Designing a minibinder against a bacterial DUF2239 protein

The target is a bacterial protein of the DUF2239 family, possibly a single domain of it. Its binding site combines strands, helices and loops, with hydrophobic side chains, charged groups and exposed backbone all on offer.

Target sequence: MLPSESRSCTAFDGTRLLASGAPDEVAAALRRAAAAGAAGPLLVFDDRSGHPVEFDLRGSEAELRAQAPPPRGRGRPRLGVSAREVTLLPRHWDWLAAQPGGASAVLRRLVERAMRDGGAQRAREAGEAVDRFMLAMAGDLPGYEEASRAFWRGQRADFARLTDPWPVDVRDHLRRLAAIAWDEAGR

The binder has 68 residues, forming two helices joined by a loop, and begins without a reliably predicted position on the target.

Starting sequence: DDEDDEDDEEEFRKEYLDRKIEEYYKLFEFLFKRVDNNPGFTPAQREEYKKRIRKMMRKFLKAFRKEE

The predicted pose of the binder on its target:
């Protein structure tokens, strides 16, 4: 299955949708909008992460680059294992002590499994994508704070009502992202 | 044990809030950059969009303080 490996992004001129899809299609739309004189800021967002995507139009083809946070391998300063004190209930310690490999190894494996849980991870990422997109494109609109609360609370009807007066292209993309996030969270 | 649980939850909450602040400041920086780098904007348009971004930043900081 390759769709999850394909990058999809969506570009706007101010609040007006320019294109959505593969990077090369979006780049072509950005070149046309720049050549025609964009009416607002040109913005591109990754459809899965909601991160803004950088592009370069200086005398060359628009180029879309990943705007994900710094490379996610082991780029943070914390390498290897480190010790921190944690507190669990006595029954948790009893259970951990009974496991092969000892409490630390078991805890590490359980945390790693939870981190790799595709459902929980996808739900979190989808929710953060909504959050980033909504702030960037609707953060100064009336009702933003109520809409954000309704989104995080899973209040679909309230969210629809609160976003109804927003610019249609922004609203429709936002609602699509929100529906994905709610479906991933089981809401 | 209950005090240790509360300390751990407070530590997690502080780390989460710090991460959120950093992410949102990067988003605001990106928005300022898009405004500054739009060759079609007049100086007046640039200032108007920046005013909107500053308003969004103030709203974010106000909401963040309430969560603290």
């Amino acid at each position: 299955m390759l769709p999850s490996e394909s990058r999809s992004c969506t570009a706007f001129d101010g609040t007006r949708l320019l294109a959505s899809g593969a990077p090369d299609e979006v780049a072509a739309a950005l070149r046309r909008a720049a050549a025609a004189g964009a009416a607002g800021p040109l913005l591109v967002f990754d459809d899965r992460s909601g991160h803004p995507v950088e592009f370069d139009l200086r005398g060359s083809e628009a180029e879309l680059r990943a705007q994900a946070p710094p490379p996610r391998g082991r780029g943070r300063p914390r390498l290897g294992v480190s010790a921190r004190e944690v507190t669990l209930l006595p029954r948790h310690w009893d259970w951990l002590a009974a496991q092969p490999g000892g409490a630390s190894a078991v805890l590490r494996r359980l945390v790693e499994r939870a981190m790799r849980d595709g459902g929980a991870q996808r739900a979190r990422e989808a929710g953060e994508a909504v959050d980033r997109f909504m702030l960037a494109m609707a953060g100064d609109l009336p009702g933003y704070e109520e809409a954000s609360r309704a989104f995080w609370r899973g209040q679909r009807a309230d969210f629809a009502r609160l976003t109804d007066p927003w610019p249609v292209d922004v609203r429709d993309h936002l609602r699509r992202l929100a529906a994905i996030a709610w479906d991933e969270a089981g809401r | 044990d209950d005090e240790d649980d509360e300390d751990d939850e407070e530590e997690f909450r502080k780390e989460y809030l710090d991460r959120k602040i950093e992410e949102y400041y990067k988003l605001f920086e990106f928005l300022f950059k898009r405004v500054d780098n739009n060759p079609g904007f007049t100086p007046a348009q640039r200032e108007e969009y920046k005013k909107r971004i500053r308003k969004m930043m103030r709203k974010f900081l106000k909401a963040f303080r309430k969560e603290e």

Every structure and outcome here is computed, and none comes from an experiment. Each round mutates the parent, meaning the best binder so far. Mutation positions always refer to the binder.

1. What does D to E at position 7 do? The ranking stays about level, and the parent is kept. This mutation in the first helix lengthens an acidic side chain by one carbon without changing its charge. E7 finds no lasting contact with the target, so the extra reach appears to go unused.

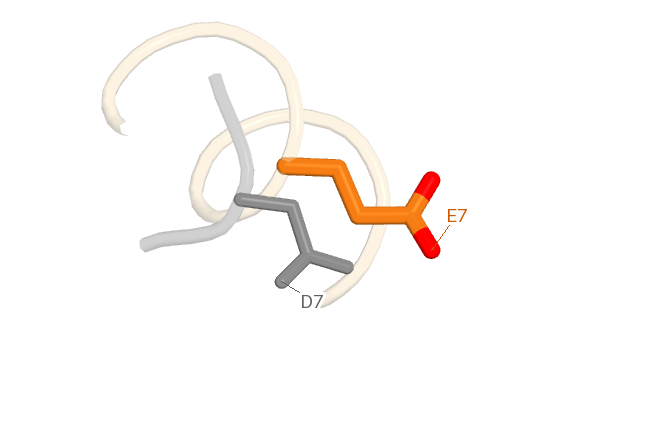
D to E at position 7, with the old binder overlaid on the new pose and the old side chain gray, the new one orange; target residues, blue in close-ups, are too distant to appear here. In every panel, a dashed line is a polar contact in that particular model; some don't hold up in repeat predictions, and the text doesn't count them.

2. How does K to R at position 59 fare? It ranks higher and becomes the parent. Where the lysine version had no dependable placement, R59 in the second helix hydrogen bonds to the backbone of target G139 and L141 and rests against target Y144. Both side chains are positive, so the gain probably comes from arginine's flat guanidinium group, which can donate several hydrogen bonds while lying against a ring.

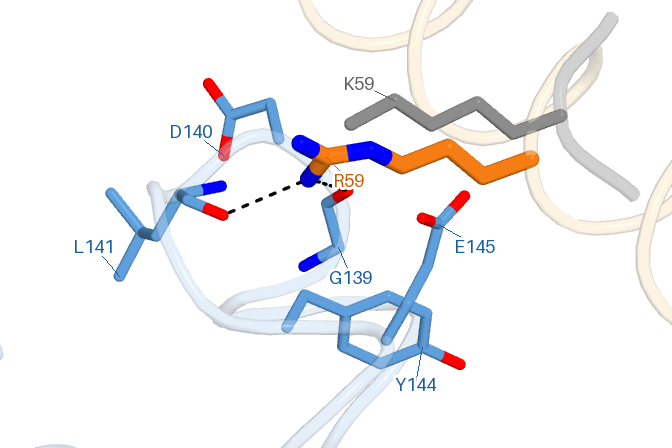
K to R at position 59, with target G139, D140, L141, Y144 and E145.

3. What follows from R to Q at position 52? Computed binding goes down sharply, and R52 stays. In the parent, this second-helix arginine lies against target D140 and forms a salt bridge with it. With the shorter, neutral glutamine, the binder can no longer be placed with confidence, suggesting that a long, positive side chain matters near this acidic loop residue.

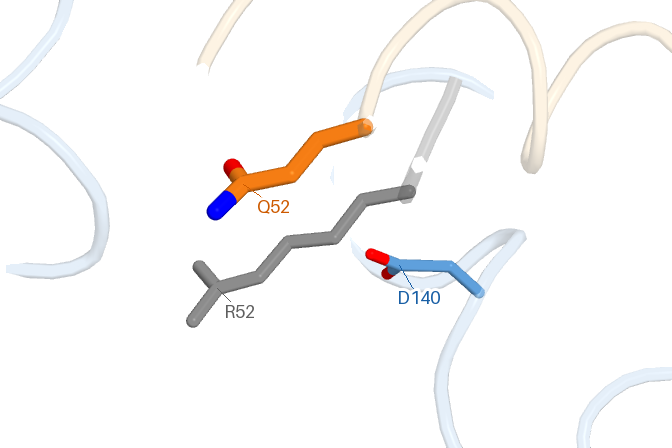
R to Q at position 52, beside target D140.

4. What happens with F to L at position 41, R to Y at position 59 and F to L at position 60? The variant ranks far lower and is dropped. In the parent, F41 in the binder's loop touches target G40 and P41, R59 bonds to target backbone, and F60 meets target L135. Leucine offers less surface than phenylalanine, and tyrosine cannot reproduce arginine's hydrogen bonds. No reliable pose emerges, and the three effects cannot be separated.

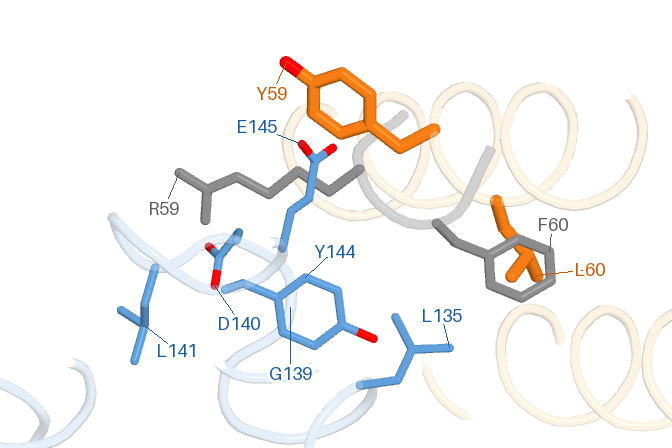
R to Y at position 59 and F to L at position 60, with target L135, G139, L141 and Y144.

5. How about F to D at position 28, F to W at position 41 and M to T at position 56? Together they are predicted to be very harmful, so the parent stands. Binder F28 had covered target L135, F41 had met target G40 and P41, and M56 had lain across target A136, G139 and D140. The variant has no clear placement. A charge beside leucine, a bulkier loop residue or a poorer helix former could each contribute.

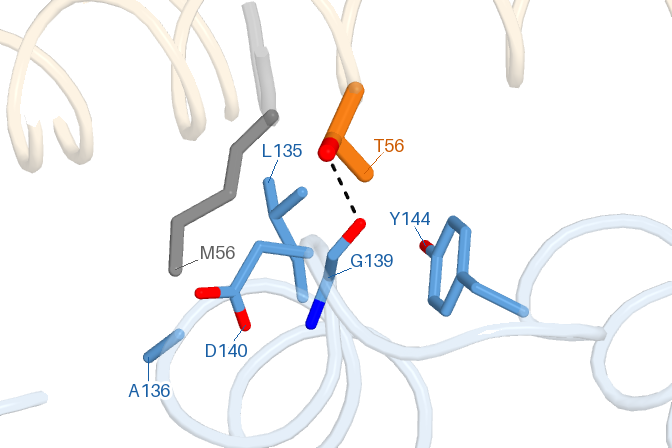
M to T at position 56, with target L135, A136, G139 and D140.

6. Does M to G at position 56 change the ranking? Hardly, and M56 is retained. Methionine's packing against target A136, G139 and D140 gives way to glancing contact with L135, G139 and D140. Binder R52 also loses its salt bridge to target D140, and binder E23 leaves target H51. The contacts do not explain why these losses cost so little.

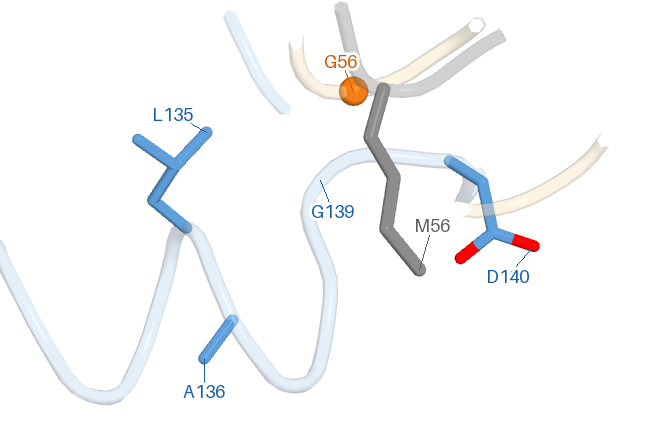
M to G at position 56, with target L135, A136, G139 and D140.

7. What comes of A to L at position 63? Computed binding is essentially unchanged, and the mutation is not carried forward. Alanine, late in the second helix, makes no consistent target contact, whereas leucine reaches target Y144 and E145. This added packing may be too peripheral to count for much.

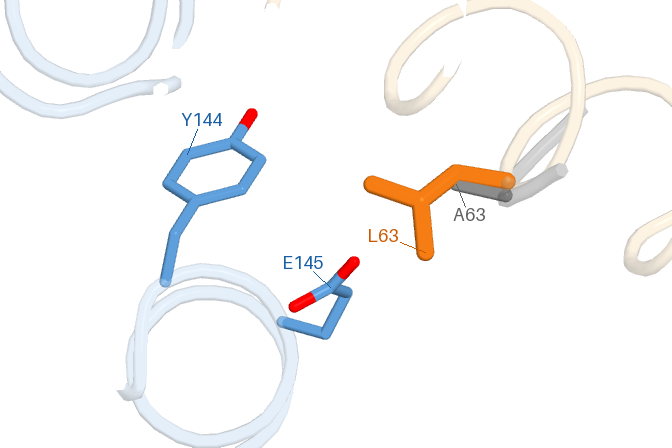
A to L at position 63, with target Y144 and E145.

8. What is the effect of D to G at position 1? It is predicted to be harmless but brings no gain, so the parent remains. Neither residue engages the target from this end of the chain. Binder E23 again loses touch with target H51, which suggests that contact is dispensable.

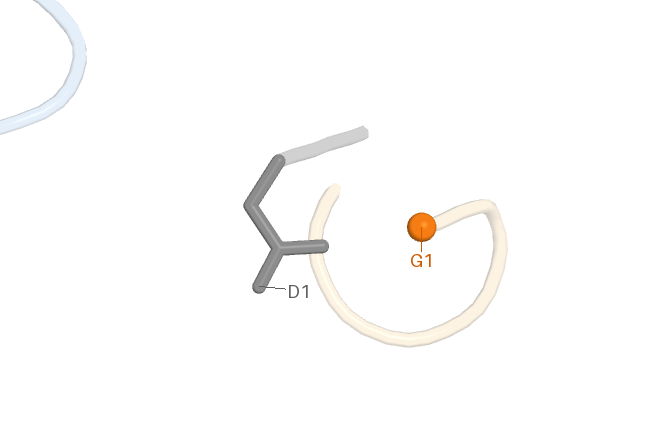
D to G at position 1, with the old binder overlaid on the new pose and no target residue near enough to draw.

9. How do N to I at position 38, R to Y at position 52 and F to M at position 60 fare together? Computed binding goes down steeply, and all are discarded. N38 in the binder's loop had hydrogen bonded to the backbone of target G40, which an isoleucine side chain cannot do. Tyrosine removes the charge facing target D140, and methionine replaces the ring against target L135. With no trustworthy pose and three simultaneous mutations, the blame stays unassigned.

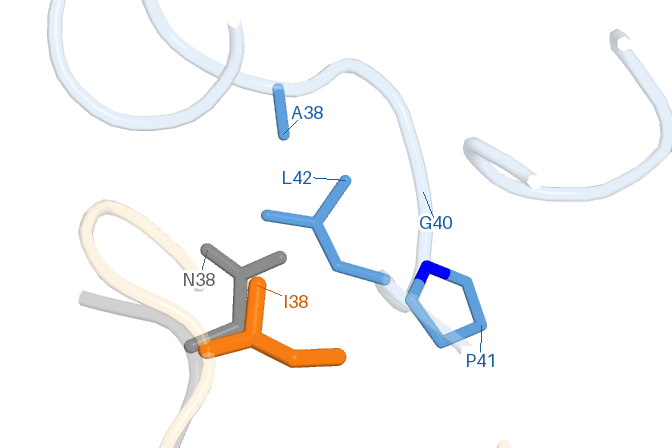
N to I at position 38, with target A38, G40, P41 and L42.

10. Where does Y to H at position 49 rank? About level with the parent, which keeps Y49. Both rings sit against target P41 from the second helix. Proline packs well on aromatic faces, and the smaller ring seems sufficient.

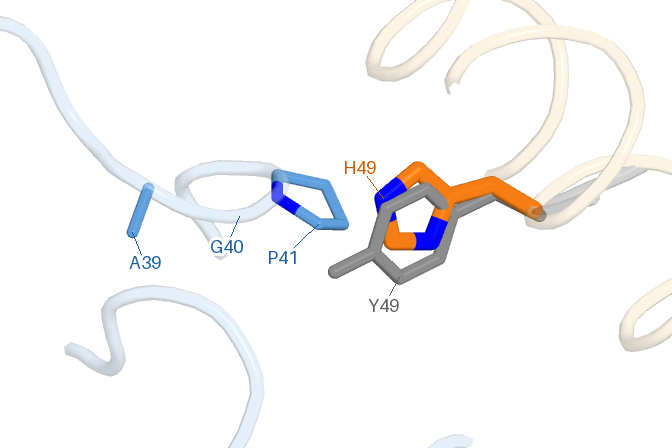
Y to H at position 49, with target A39, G40 and P41.

11. What does R to K at position 52 do? Computed binding holds about steady, and arginine is kept. Lysine still lies against target D140, although the salt bridge disappears, as does the contact between binder E23 and target H51. Alongside round 3, this suggests that a long, positive side chain matters more than a precisely formed salt bridge.

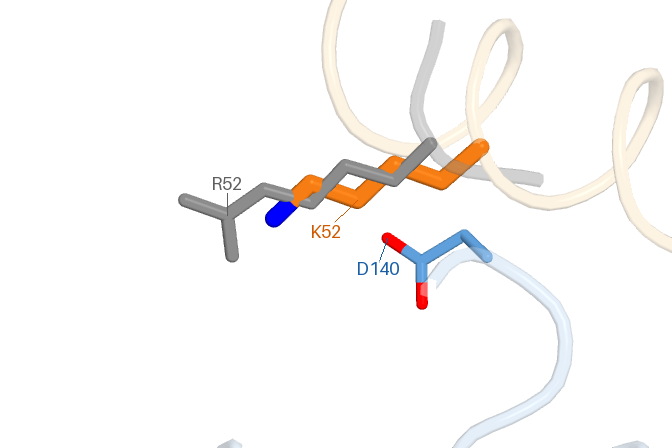
R to K at position 52, beside target D140.

12. And Y to I at position 16? The mutation is predicted to be harmless, with no advantage to carry forward. This first-helix tyrosine only grazes target E128, and isoleucine makes no regular contact, so there was probably little to lose. Binder E23 once more parts from target H51.

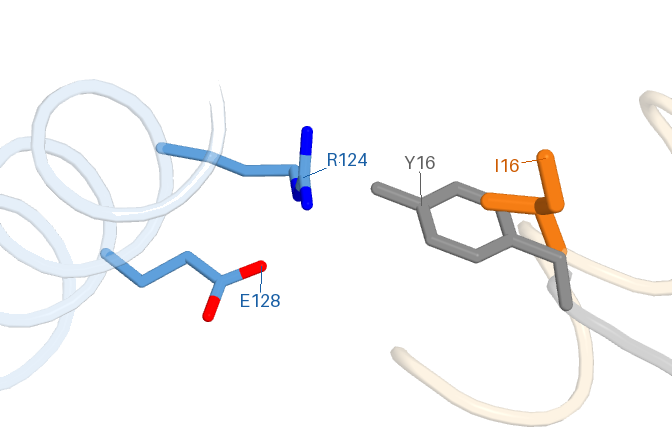
Y to I at position 16, with target R124 and E128.

13. How does the design respond to K to Y at position 20? It ranks lower, and K20 stays. Lysine in the first helix just brushes target E128, while tyrosine settles against target L89 and R91 and hydrogen bonds to R91. The binder shifts as well: its K33 gains a salt bridge to target E54, but its E23, Y24 and F60 lose their packing against target H51, R132 and L135, respectively. The new contacts apparently fail to repay that disturbance.

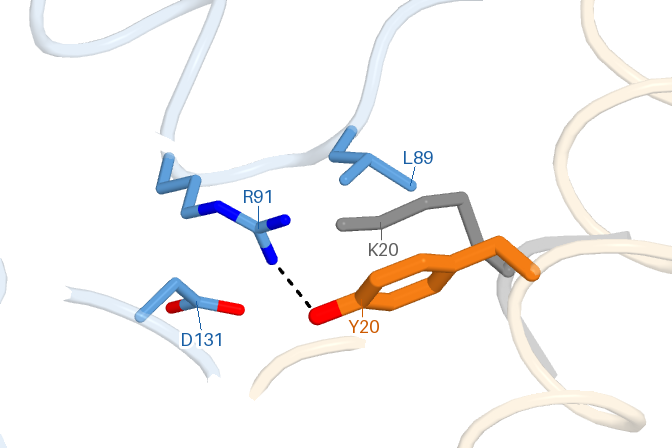
K to Y at position 20, with the old binder overlaid on the new pose, near target L89, R91 and D131.

14. What happens with F to Y at position 30, K to R at position 62 and K to E at position 66? Computed binding goes up greatly, and all three enter the new parent. In the first helix, Y30 keeps phenylalanine's contacts with target L43, P52, V53 and E54 and adds hydrogen bonds to the backbone of target V44 and V53, as its hydroxyl allows. Neither second-helix lysine had a stable target partner; R62 now forms a salt bridge with target E145, while E66 remains unengaged. Binder K33 also pairs with target E54, and binder V35 meets target P41. Y30 and R62 are both plausible contributors, but neither mutation is tested alone.

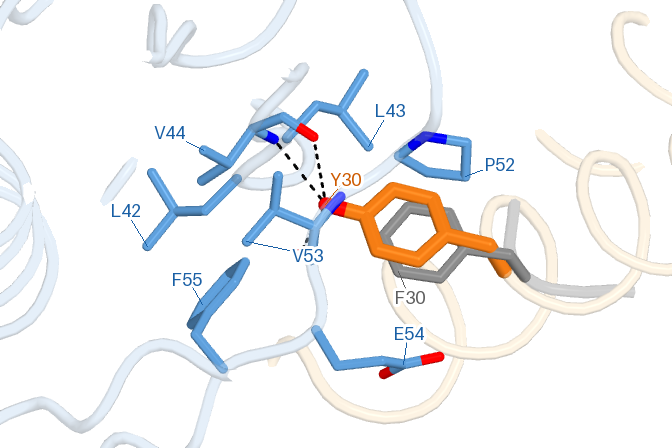
F to Y at position 30, with target L43, V44, P52, V53 and E54.

15. What comes of R to W at position 59? It is predicted to be harmful, so R59 remains. Tryptophan spreads over target L135, Y144 and E145 and hydrogen bonds to E145, but gives up arginine's bonds to the backbone of target G139 and L141. Those backbone bonds, perhaps with the positive charge, seem worth more than broader packing.

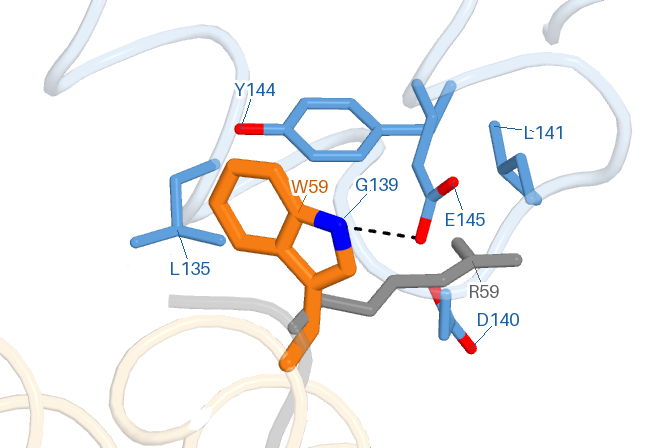
R to W at position 59, with target L135, G139, L141, Y144 and E145.

16. Where do L to I at position 27, R to Y at position 52 and R to Y at position 59 leave the design? It ranks far lower and is set aside. Binder L27 had fitted against target P52 and A136, while the arginines engaged the target loop from G139 to L141. No convincing pose remains. Earlier single mutations make the lost arginines likely causes, though isoleucine's different branching could also matter.

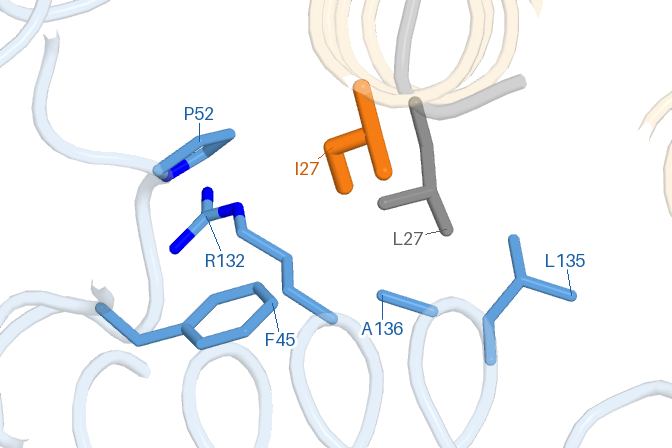
L to I at position 27, with target F45, P52, R132, L135 and A136.

17. What follows from Y to Q at position 24, Y to A at position 30 and R to H at position 52? The combination is predicted to be very harmful, and the parent is unchanged. Binder Y24 had hydrogen bonded to target D131 and the backbone of R132 while lying against R132 and L135. Glutamine lacks that ring, alanine removes both the ring and hydroxyl of Y30, and histidine offers target D140 little charge. The binder's placement becomes uncertain, and any of these losses could be involved.

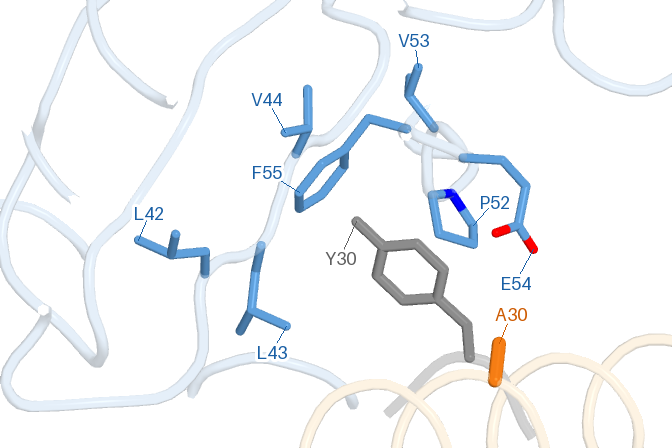
Y to A at position 30, with the variant overlaid on the parent's pose, near target L43, V44, P52, V53 and E54.

18. How does E to D at position 23 fare? It ranks higher and becomes the parent. Both acids form a salt bridge from the first helix to target R132, so the contacts alone do not explain the gain. The shorter aspartate may hold the same pairing with less flexibility to give up.

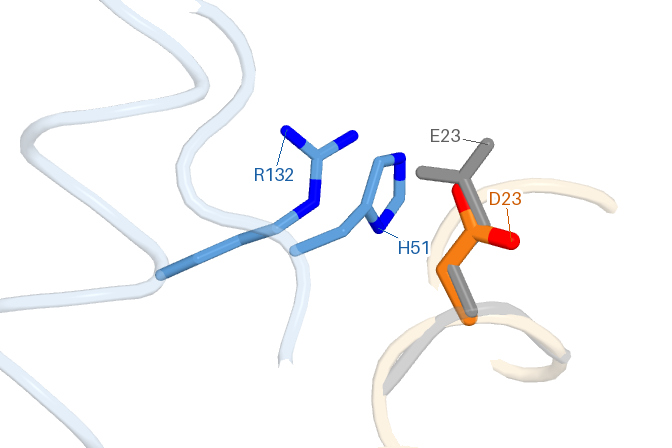
E to D at position 23, with target H51 and R132.

The best design overall carries D23, Y30, R59, R62 and E66. It ranks far higher than the start, and its predicted interface is moderately confident.

Final sequence: DDEDDEDDEEEFRKEYLDRKIEDYYKLFEYLFKRVDNNPGFTPAQREEYKKRIRKMMRRFLRAFREEE

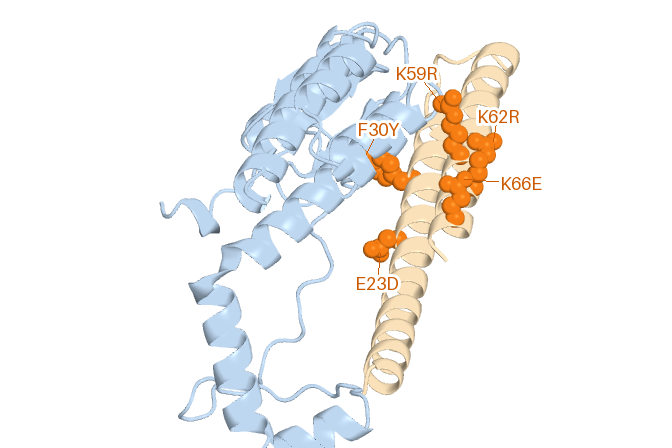
The final complex, with the target pale blue, the binder pale orange and side chains that differ from the start as orange spheres.

The predictions favor a hydrophobic center secured by hydrogen bonds to target backbone. Binder L27, F28, L31, M56 and F60 cover the patch around target L43, P52, L135 and A136, although position 56 tolerates glycine. Tyrosines at 24 and 30 supply both rings and hydrogen bonds. Binder R34 and N38 bond to the backbone of target L42 and G40, while binder V35, F41 and a ring at 49 gather around target P41.

At the target's D140 loop, the predictions favor arginine at binder position 59 and a long, positive residue at 52. Complementary charges complete the modelled interface, with binder D8, D23, K33 and R62 facing target R91, R132, E54 and E145, respectively, and aspartate preferred over glutamate at 23. The predictions argue against neutral residues at 52, aromatic residues at 59, tyrosine at 20, and replacing several established contact residues at once.